A glutamate on one of the target's helices marked the middle of this site, with a greasy patch of isoleucines on one side and a loop carrying an asparagine and a valine on the other. The target was a heme NO-binding domain-containing protein from Bacteroidia, and its partner was a 94-residue helical minibinder.

Target sequence: MKGIFFTEFLEMIEKEYGIILTEKIISDLGVGNNGVYEATADYPYDQFVELCSLLSSEVKSSVPDVAKNFGEYLFSRLVILFRPSFAGNSSIFDFLGQIDDFIHEKIKERFTTIEIPRFRAIQINESTFQVSYQTENLLIHLAIGLFMGCQRFFNEEITLNTEFISEKSKLVCFTLSKSQVLV

Starting binder: GPSLEELNRIIDNIIAKLAEDESPEAREILEEVRKEAKAVVAEFMAKSEVTLGELKRLLRALIYKGMKDPKLKEALDRLLKKADELVEEVIRAQ

The two are predicted to dock like this:
């Protein structure tokens, strides 16, 4: 995982819980970098899992819920960093229909060395959108948090269903449904 | 980014300000923090740049590590906050 995810996670802890808990978690992680991460360098996925587990223990929240909360936090950061990209969209489905362009044109332009997971986003009908991609189990919960943050930003009520298409390839499909269609 | 010489001066200034009105025990720990911060910065600068944001995280982590003794808890809380504020002042001056 890129170092920017670790830096953002530590910033989230500091904002939500304060400096003391942040330093305790850095110390308990014990990797010897003193919480200093290079944004574009690669770090072990298991180190991120341990970071989530340490916070989970401290705040008595499940590891999935920690990852979801981080996903919501990250979405709020994306809105701040890429504000013009959000001003042109009126709904979740408008934004998700352009998600590939947003990732490749805006995120990669600013963070030129970040690898983005390959994914497919397609609107099935007026009330249903699907996003599928290959990912690790913890990152499924992070993605759910990103969708929750997106739902909050656009102020739309969306039902999210998560389905494993293939456990061998770690391919997951997220189905977003509007709770009610008005004609 | 800052040179090694600039980072060393910033570390010295911050440690000196942190040590003001502190106990002899806290001052001794802050001298160990000064030495370790300079060593870590020198090692990193040999391979890459060190940002002021990274220096902030380094100083907080080293202060926390040095002041784990429960009798130093009030000093720890005060010094972590003060270190963060001092580095932020340096960042704003850039």
């Amino acid at each position: 995982m890129k170092g920017i995810f670790f830096t953002e996670f530590l910033e989230m802890i500091e904002k939500e819980y304060g400096i003391i808990l942040t330093e305790k978690i850095i110390s308990d992680l014990g990797v010897g970098n003193n919480g200093v991460y290079e944004a574009t360098a690669d770090y072990p996925y298991d180190q991120f899992v341990e970071l989530c587990s340490l916070l989970s223990s401290e705040v008595k929240s499940s590891v999935p819920d920690v990852a979801k909360n981080f996903g919501e936090y990250l979405f709020s950061r994306l809105v701040i960093l890429f504000r013009p990209s959000f001003a042109g969209n009126s709904s979740i489905f408008d934004f998700l229909g352009q998600i590939d362009d947003f990732i490749h044109e805006k995120i990669k332009e600013r963070f030129t060395t970040i690898e983005i997971p390959r994914f497919r986003a397609i609107q099935i009908n007026e009330s249903t959108f699907q996003v599928s991609y290959q990912t690790e189990n913890l990152l499924i919960h992070l993605a759910i948090g990103l969708f929750m943050g997106c739902q909050r930003f656009f102020n739309e009520e969306i039902t999210l269903n998560t389905e494993f298409i293939s456990e061998k390839s770690k391919l997951v499909c997220f189905t977003l449904s509007k709770s009610q269609v008005l004609v | 980014g800052p040179s090694l010489e600039e980072l060393n001066r910033i570390i010295d200034n911050i440690i000196a300000k942190l040590a003001e009105d502190e106990s002899p025990e806290a001052r001794e720990i802050l001298e160990e923090v000064r030495k370790e911060a300079k060593a870590v910065v020198a090692e990193f600068m040999a391979k890459s740049e060190v940002t002021l944001g990274e220096l902030k995280r380094l100083l907080r982590a080293l202060i926390y590590k040095g002041m784990k003794d429960p009798k130093l808890k009030e000093a720890l809380d005060r010094l972590l906050k003060k270190a963060d504020e001092l580095v932020e002042e340096v960042i704003r001056a850039q």

All structures and outcomes here were computed rather than measured, with the effect of each swap inferred from how a structure prediction rated the interface.

That central glutamate, target Glu23, formed a salt bridge with binder Arg60, which also reached target Glu14. Along the same binder helix, helix 3, Ala61 hydrogen-bonded to Glu23 through its backbone and joined Leu58 against target Asn34. Helix 4 covered the target's Ile19 and Ile20. Each design below changed the template, meaning the best binder up to that point, beginning with the starting sequence.

## Design 1: positions 57 and 64

Swapping arginine 57 to asparagine and tyrosine 64 to aspartate, both in helix 3, made predicted affinity far lower. Arg57 had formed a salt bridge with target Glu11 and rested on Leu10 and Val36, while Tyr64 had covered target Glu23, Lys24 and Ser27. The variant could not be placed reliably. Removing a positive charge and adding a negative one probably suited this acidic surface poorly, though the design did not separate the swaps.

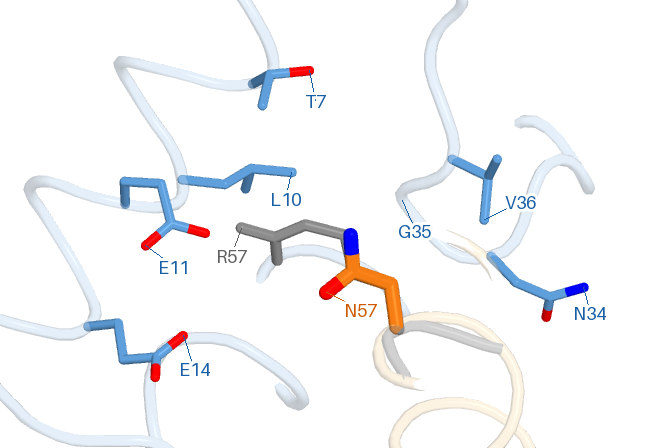
Arginine 57 to asparagine, laid onto the template's pose, with the old side chain gray, the new one orange and target residues including Leu10, Glu11 and Val36 blue. Throughout, dashed lines are the polar contacts of just the one model drawn; a bond that most other predictions lack is treated as absent in the text.

## Design 2: position 81

Lysine 81 to glutamate, in helix 4, gave much lower predicted affinity. Lys81 had made no stable contact with the target, yet the variant had no dependable binding pose. Added negative charge may have mattered in this template, but the contacts did not explain the loss.

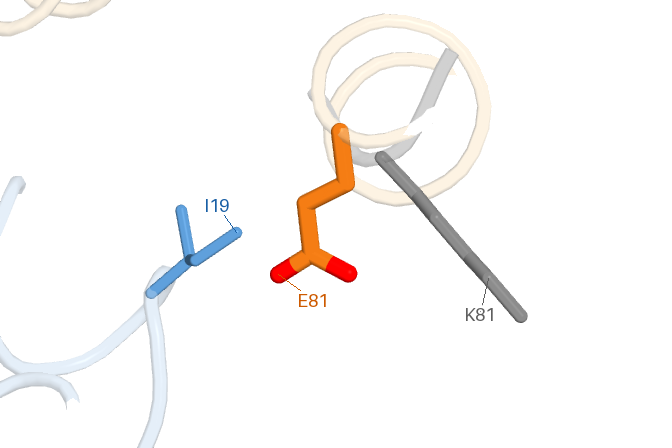
Lysine 81 to glutamate, overlaid on the template's pose near target Ile19.

## Design 3: positions 44 and 64

With phenylalanine 44 to leucine in helix 2 and tyrosine 64 to arginine in helix 3, predicted affinity was about unchanged, and the template was kept. Phe44 had only grazed target Val36, and Leu44 found no lasting partner. The binder adopted a different pose, in which Arg64 lay against target Ile26 and formed a salt bridge with Glu23. That pairing may have compensated for the missing tyrosine ring.

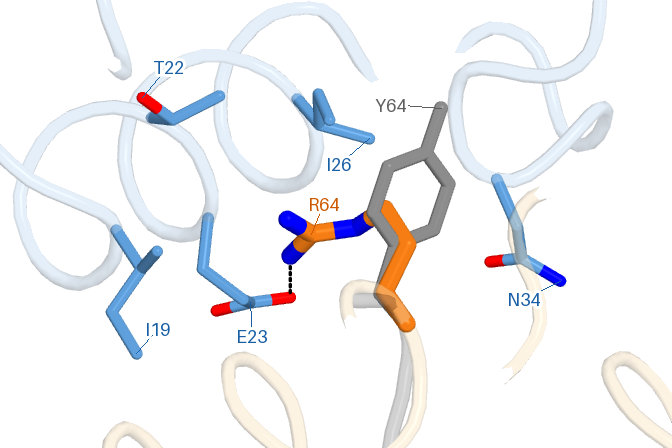
Tyrosine 64 to arginine, with the old binder laid onto the new pose beside target Glu23 and Ile26.

## Design 4: position 64

Tyrosine 64 to aspartate, made alone, left predicted affinity far lower. A short acid replaced the broad ring that had lain across target Glu23, Lys24 and Ser27, and no reliable pose emerged. Lost packing and repulsion from Glu23 were plausible causes. This swap was therefore enough for a large loss even with binder Arg57 intact.

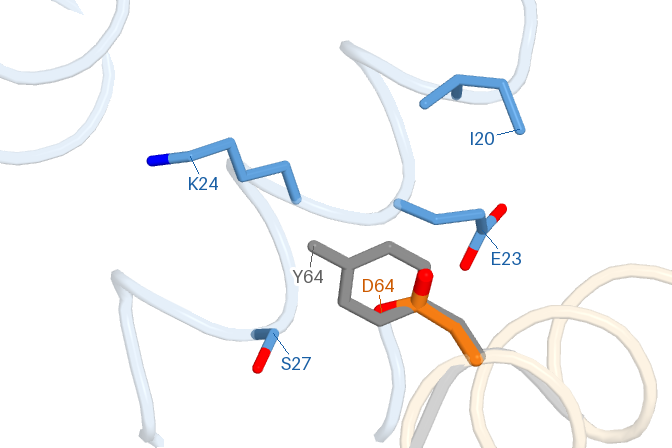
Tyrosine 64 to aspartate on the template's pose, facing target Glu23, Lys24 and Ser27.

## Design 5: position 64

Changing tyrosine 64 to leucine also lowered predicted affinity sharply, and the binder's placement became uncertain. Leucine carries no charge, so repulsion could not account for this result. The target's Glu23, Lys24 and Ser27 form a polar surface, which probably suited a long, flat side chain with a polar tip better than a compact hydrocarbon.

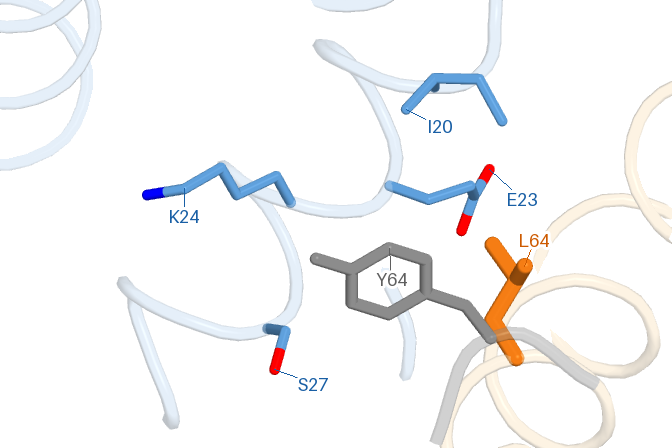
Tyrosine 64 to leucine, superimposed on the template's pose by target Glu23, Lys24 and Ser27.

## Design 6: position 80

After leucine 80 to lysine, in helix 4, predicted affinity was far lower. Leu80 had nestled against target Ile19 and Ile20, whereas the variant lacked a trustworthy pose. Burying a charged amine against isoleucines strips away its water without supplying a partner, which may explain the loss.

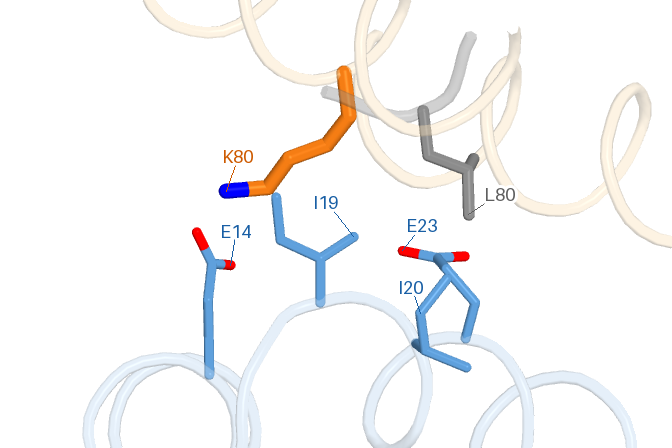
Leucine 80 to lysine on the template's pose, near target Ile19, Ile20 and Glu23.

## Design 7: positions 54 and 80

Glutamate 54 to arginine in helix 3, paired with leucine 80 to phenylalanine in helix 4, produced much lower predicted affinity. Glu54 had leaned on target Val36, and Leu80 on the target's isoleucine patch. Both replacements were bulkier and might have fitted poorly, but no convincing complex was predicted and neither swap could be singled out.

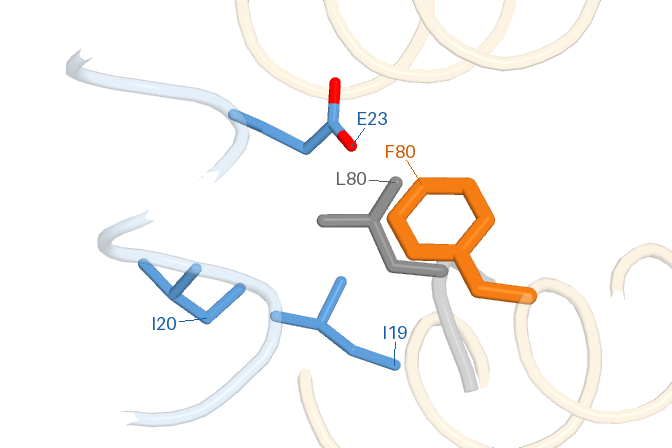
Leucine 80 to phenylalanine, laid onto the template's pose against target Ile19, Ile20 and Glu23.

## Design 8: position 77

Aspartate 77 to isoleucine, in helix 4, sent predicted affinity far lower. Asp77 had just brushed target Ile20, so a hydrophobic replacement might have seemed a natural match, yet the variant had no well-defined pose. So light a contact explained little. The position may prefer an acid, or the helix may have tolerated a beta-branched residue poorly.

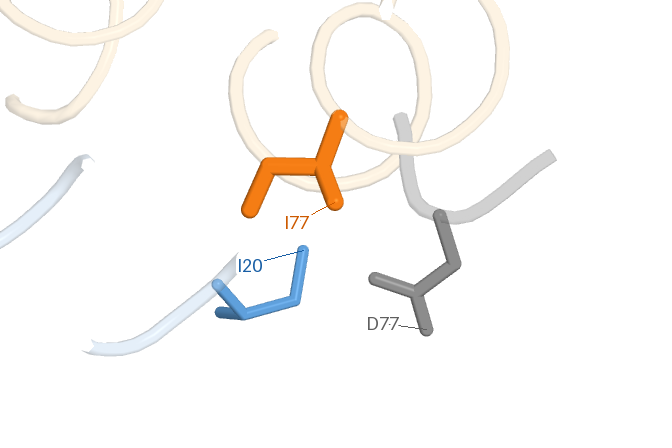
Aspartate 77 to isoleucine, overlaid on the template's pose beside target Ile20.

## Design 9: position 44

Phenylalanine 44 to lysine, in helix 2, gave higher predicted affinity, and this design became the template. The ring's faint contact with target Val36 disappeared, and Lys44 made no consistent contact of its own. Elsewhere, binder Arg57 moved its salt bridge from target Glu11 to Glu23. A positive charge near an acidic surface may have helped at a distance, though no direct contact accounted for the gain.

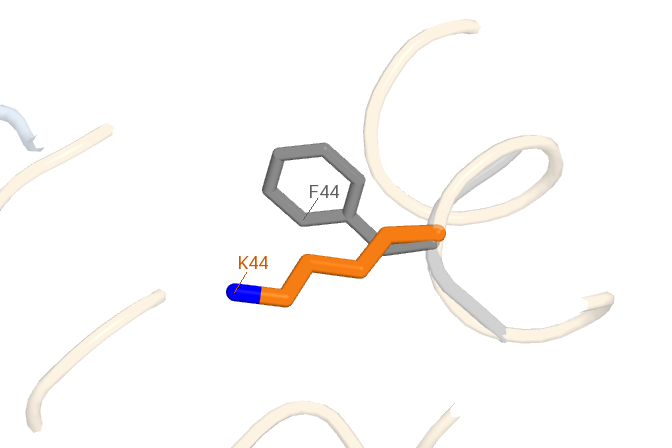
Phenylalanine 44 to lysine, with the old binder laid onto the new pose and no target residue close enough to draw.

## Design 10: positions 76 and 80

Two helix 4 swaps, leucine 76 to alanine and leucine 80 to phenylalanine, made predicted affinity much lower. In the new template, Leu76 lay on target Ile20, and Leu80 on target Ile19, Ile20 and Glu23. Ala76 no longer held contact, Phe80 kept the isoleucines but lost Glu23, and binder Asp77 came away from Ile20. Thinner packing around Ile20 was a likely contributor, though each swap's share was unknown.

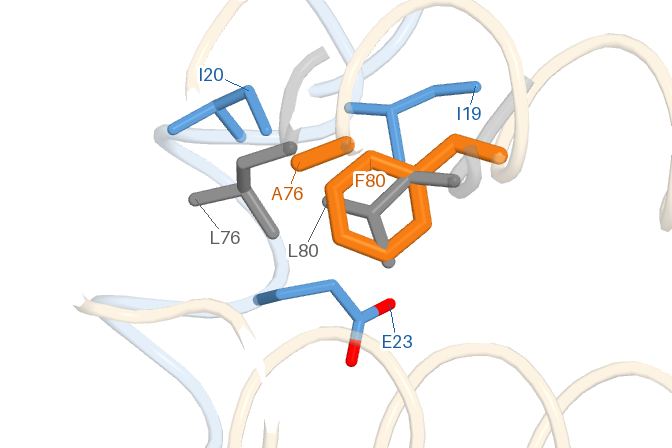
Leucine 76 to alanine and leucine 80 to phenylalanine, opposite target Ile19, Ile20 and Glu23.

## Design 11: position 80

With leucine 80 to proline, predicted affinity fell steeply. The side chain that had covered target Ile19, Ile20 and Glu23 was gone, and the binder could not be positioned with confidence. Proline lacks the backbone amide hydrogen that a helix needs, so it probably distorted helix 4 as well.

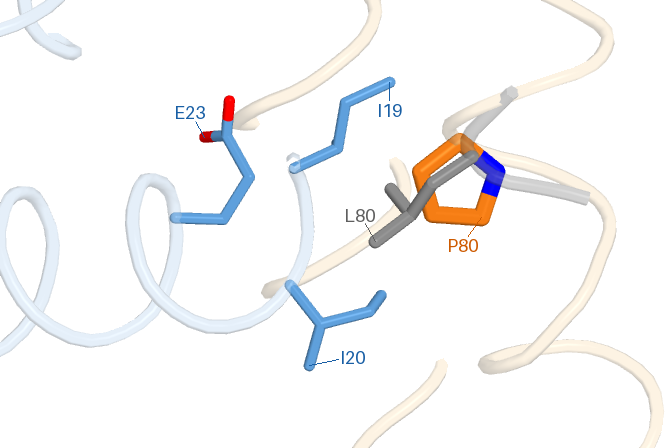
Leucine 80 to proline beside target Ile19, Ile20 and Glu23.

## Design 12: positions 54 and 81

Glutamate 54 to glutamine in helix 3 and lysine 81 to glutamate in helix 4 together raised predicted affinity, and both entered the template. Gln54 stayed against target Val36 and added a hydrogen bond to Glu38, while Glu81, like the lysine in the previous template, only skimmed target Ile19. New salt bridges linked binder Lys44 to target Glu38, and binder Arg57 to target Glu11 and Glu14.

Replacing an acid with an amide plausibly relieved repulsion near Glu38, but that swap was never tested alone. Glu81 had been very costly in design 2, so its effect apparently depended on the surrounding sequence.

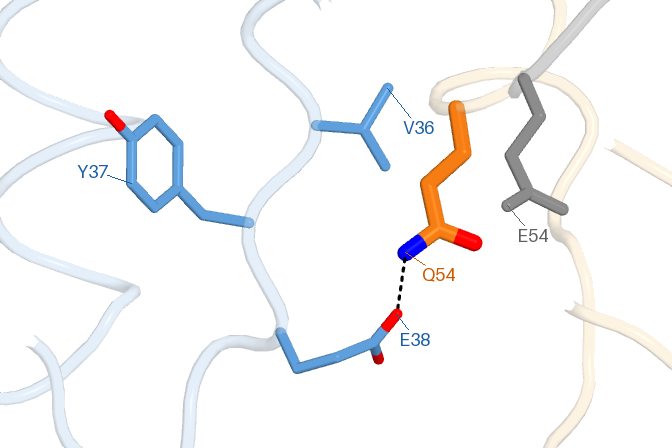
Glutamate 54 to glutamine next to target Val36, Tyr37 and Glu38.

## Design 13: position 54

Glutamine 54 to arginine resulted in far lower predicted affinity. Gln54 had fitted against target Val36 while hydrogen-bonding to Glu38, and the arginine variant found no reliable pose. Its charge should have suited Glu38, so its size was the likelier problem. The same residue may have contributed to the loss in design 7.

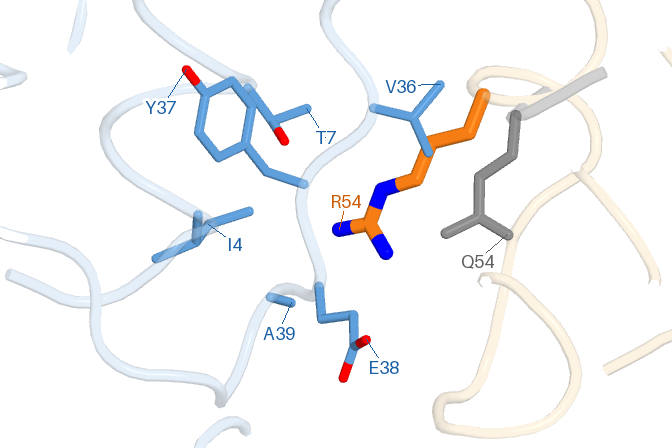
Glutamine 54 to arginine among target residues including Val36, Tyr37 and Glu38.

## Design 14: position 64

For tyrosine 64 to histidine, in helix 3, predicted affinity was much lower, and the pose was uncertain. Histidine retained a flat ring, but a smaller one that perhaps could not span target Glu23, Lys24 and Ser27. Aromatic character alone seemed insufficient.

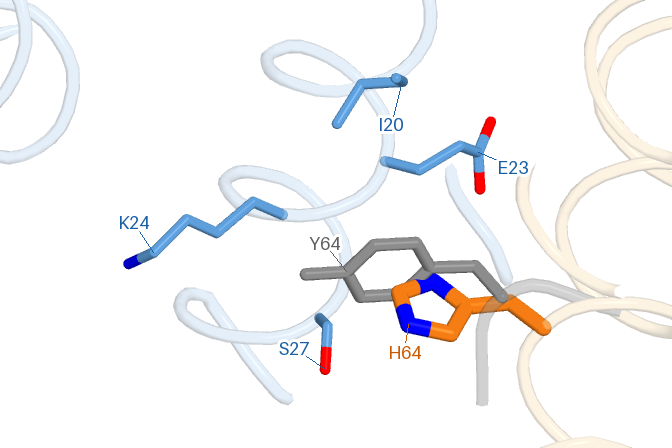
Tyrosine 64 to histidine over target Glu23, Lys24 and Ser27.

## Design 15: positions 57 and 64

Combining arginine 57 to aspartate with tyrosine 64 to methionine drove predicted affinity far lower. Arg57 had bridged target Glu11 and Glu14 while lying along Gly35 and Val36, and an aspartate would be expected to repel those acids. Methionine also removed the ring from the surface around target Lys24. No credible pose remained, and either helix 3 swap could have been responsible.

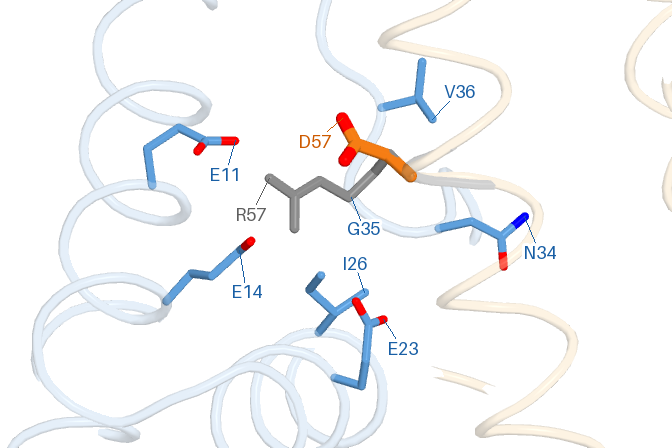
Arginine 57 to aspartate on the template's pose, near target Glu11, Glu14, Gly35 and Val36.

## Design 16: position 64

Tyrosine 64 to lysine brought a large drop in predicted affinity. The ring's packing on target Glu23, Lys24 and Ser27 gave way to no dependable arrangement. Arginine had been tolerated in design 3, so its flat guanidinium group may have offered more than charge, although that design also differed elsewhere in sequence.

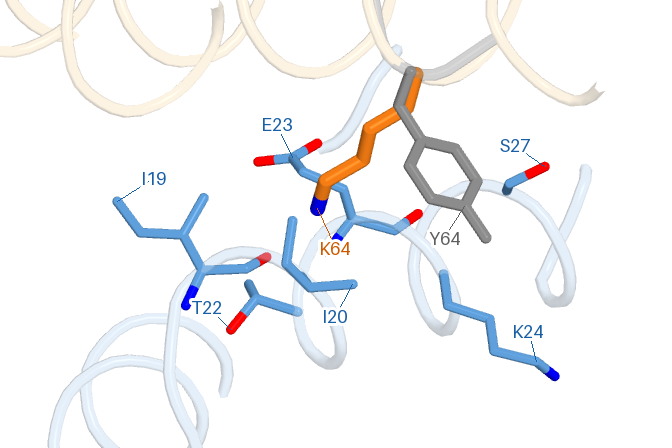
Tyrosine 64 to lysine, laid onto the template's pose by target Glu23, Lys24 and Ser27.

## Design 17: positions 44 and 77

Lysine 44 to tyrosine in helix 2 and aspartate 77 to glutamate in helix 4 left predicted affinity roughly level, so neither was carried forward. Tyr44 traded the salt bridge with target Glu38 for packing on Val36 and a hydrogen bond to the backbone of target Asn33. Binder Gln54 lost its hydrogen bond to Glu38, while Glu77 rested on target Ile20 as the aspartate had. The gains and losses may have cancelled.

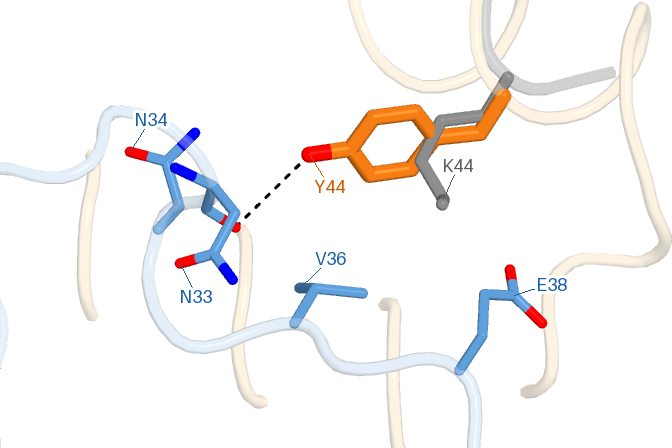
Lysine 44 to tyrosine beside target Asn33, Asn34, Val36 and Glu38.

## Design 18: position 76

Leucine 76 to arginine, in helix 4, yielded higher predicted affinity and was kept. In this template Leu76 had no persistent target contact. Arg76 only grazed target Ile20, and binder Leu80 lost its packing on target Ile19, so the contacts did not explain the gain. A charged residue may have suited the edge of an acidic site better than leucine.

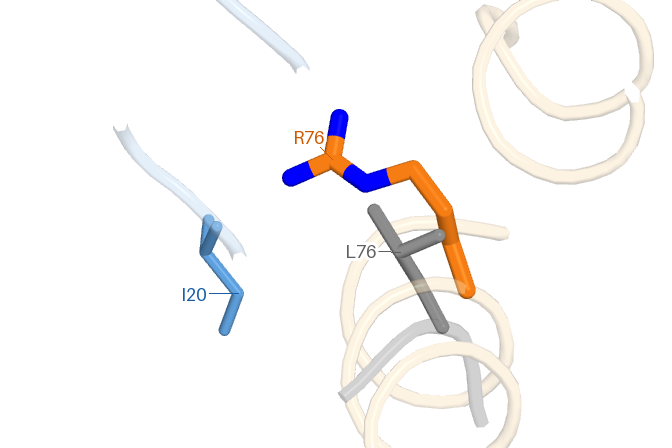
Leucine 76 to arginine near target Ile20.

## What the predictions favored

Design 18 was the best overall, with far higher predicted affinity than the start and a confidently modelled interface. It carried phenylalanine 44 to lysine, glutamate 54 to glutamine, leucine 76 to arginine and lysine 81 to glutamate.

Final binder: GPSLEELNRIIDNIIAKLAEDESPEAREILEEVRKEAKAVVAEKMAKSEVTLGQLKRLLRALIYKGMKDPKLKEARDRLLEKADELVEEVIRAQ

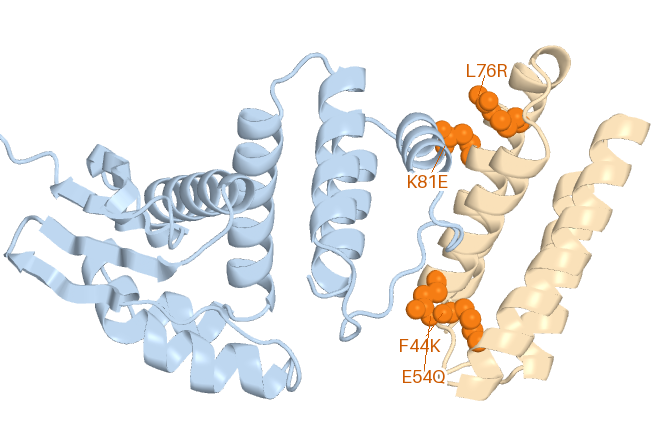
The whole final complex, with the target pale blue, the binder pale orange and the side chains that differ from the start as orange spheres.

The predictions favored a binder that met the target's glutamates with well-placed positive charges: Arg57 for Glu11 and Glu14, Arg60 for Glu14 and Glu23, and Lys44 for Glu38. Position 44 was fairly permissive, while Arg57 was only ever changed alongside Tyr64. Binder Arg60 was never varied, nor were Leu58 and Ala61 on target Asn34, Lys68 on target Ser27, or Asp84 on target Ile19, so their roles rested on modelled contacts alone.

Shape appeared to matter as much as charge. The preferred binder had tyrosine at 64 across the target helix, glutamine at 54 against target Val36, and leucine at 80, which ended up against target Glu23. Near target Ile20 it had an acid at 77 and arginine at 76.

The predictions argued against aspartate, leucine, histidine or lysine at 64, arginine at 54, isoleucine at 77, and lysine or proline at 80. Both paired designs with phenylalanine at 80 also fared badly, and glutamate at 81 was accepted only once glutamine 54 was present and phenylalanine 44 had been replaced.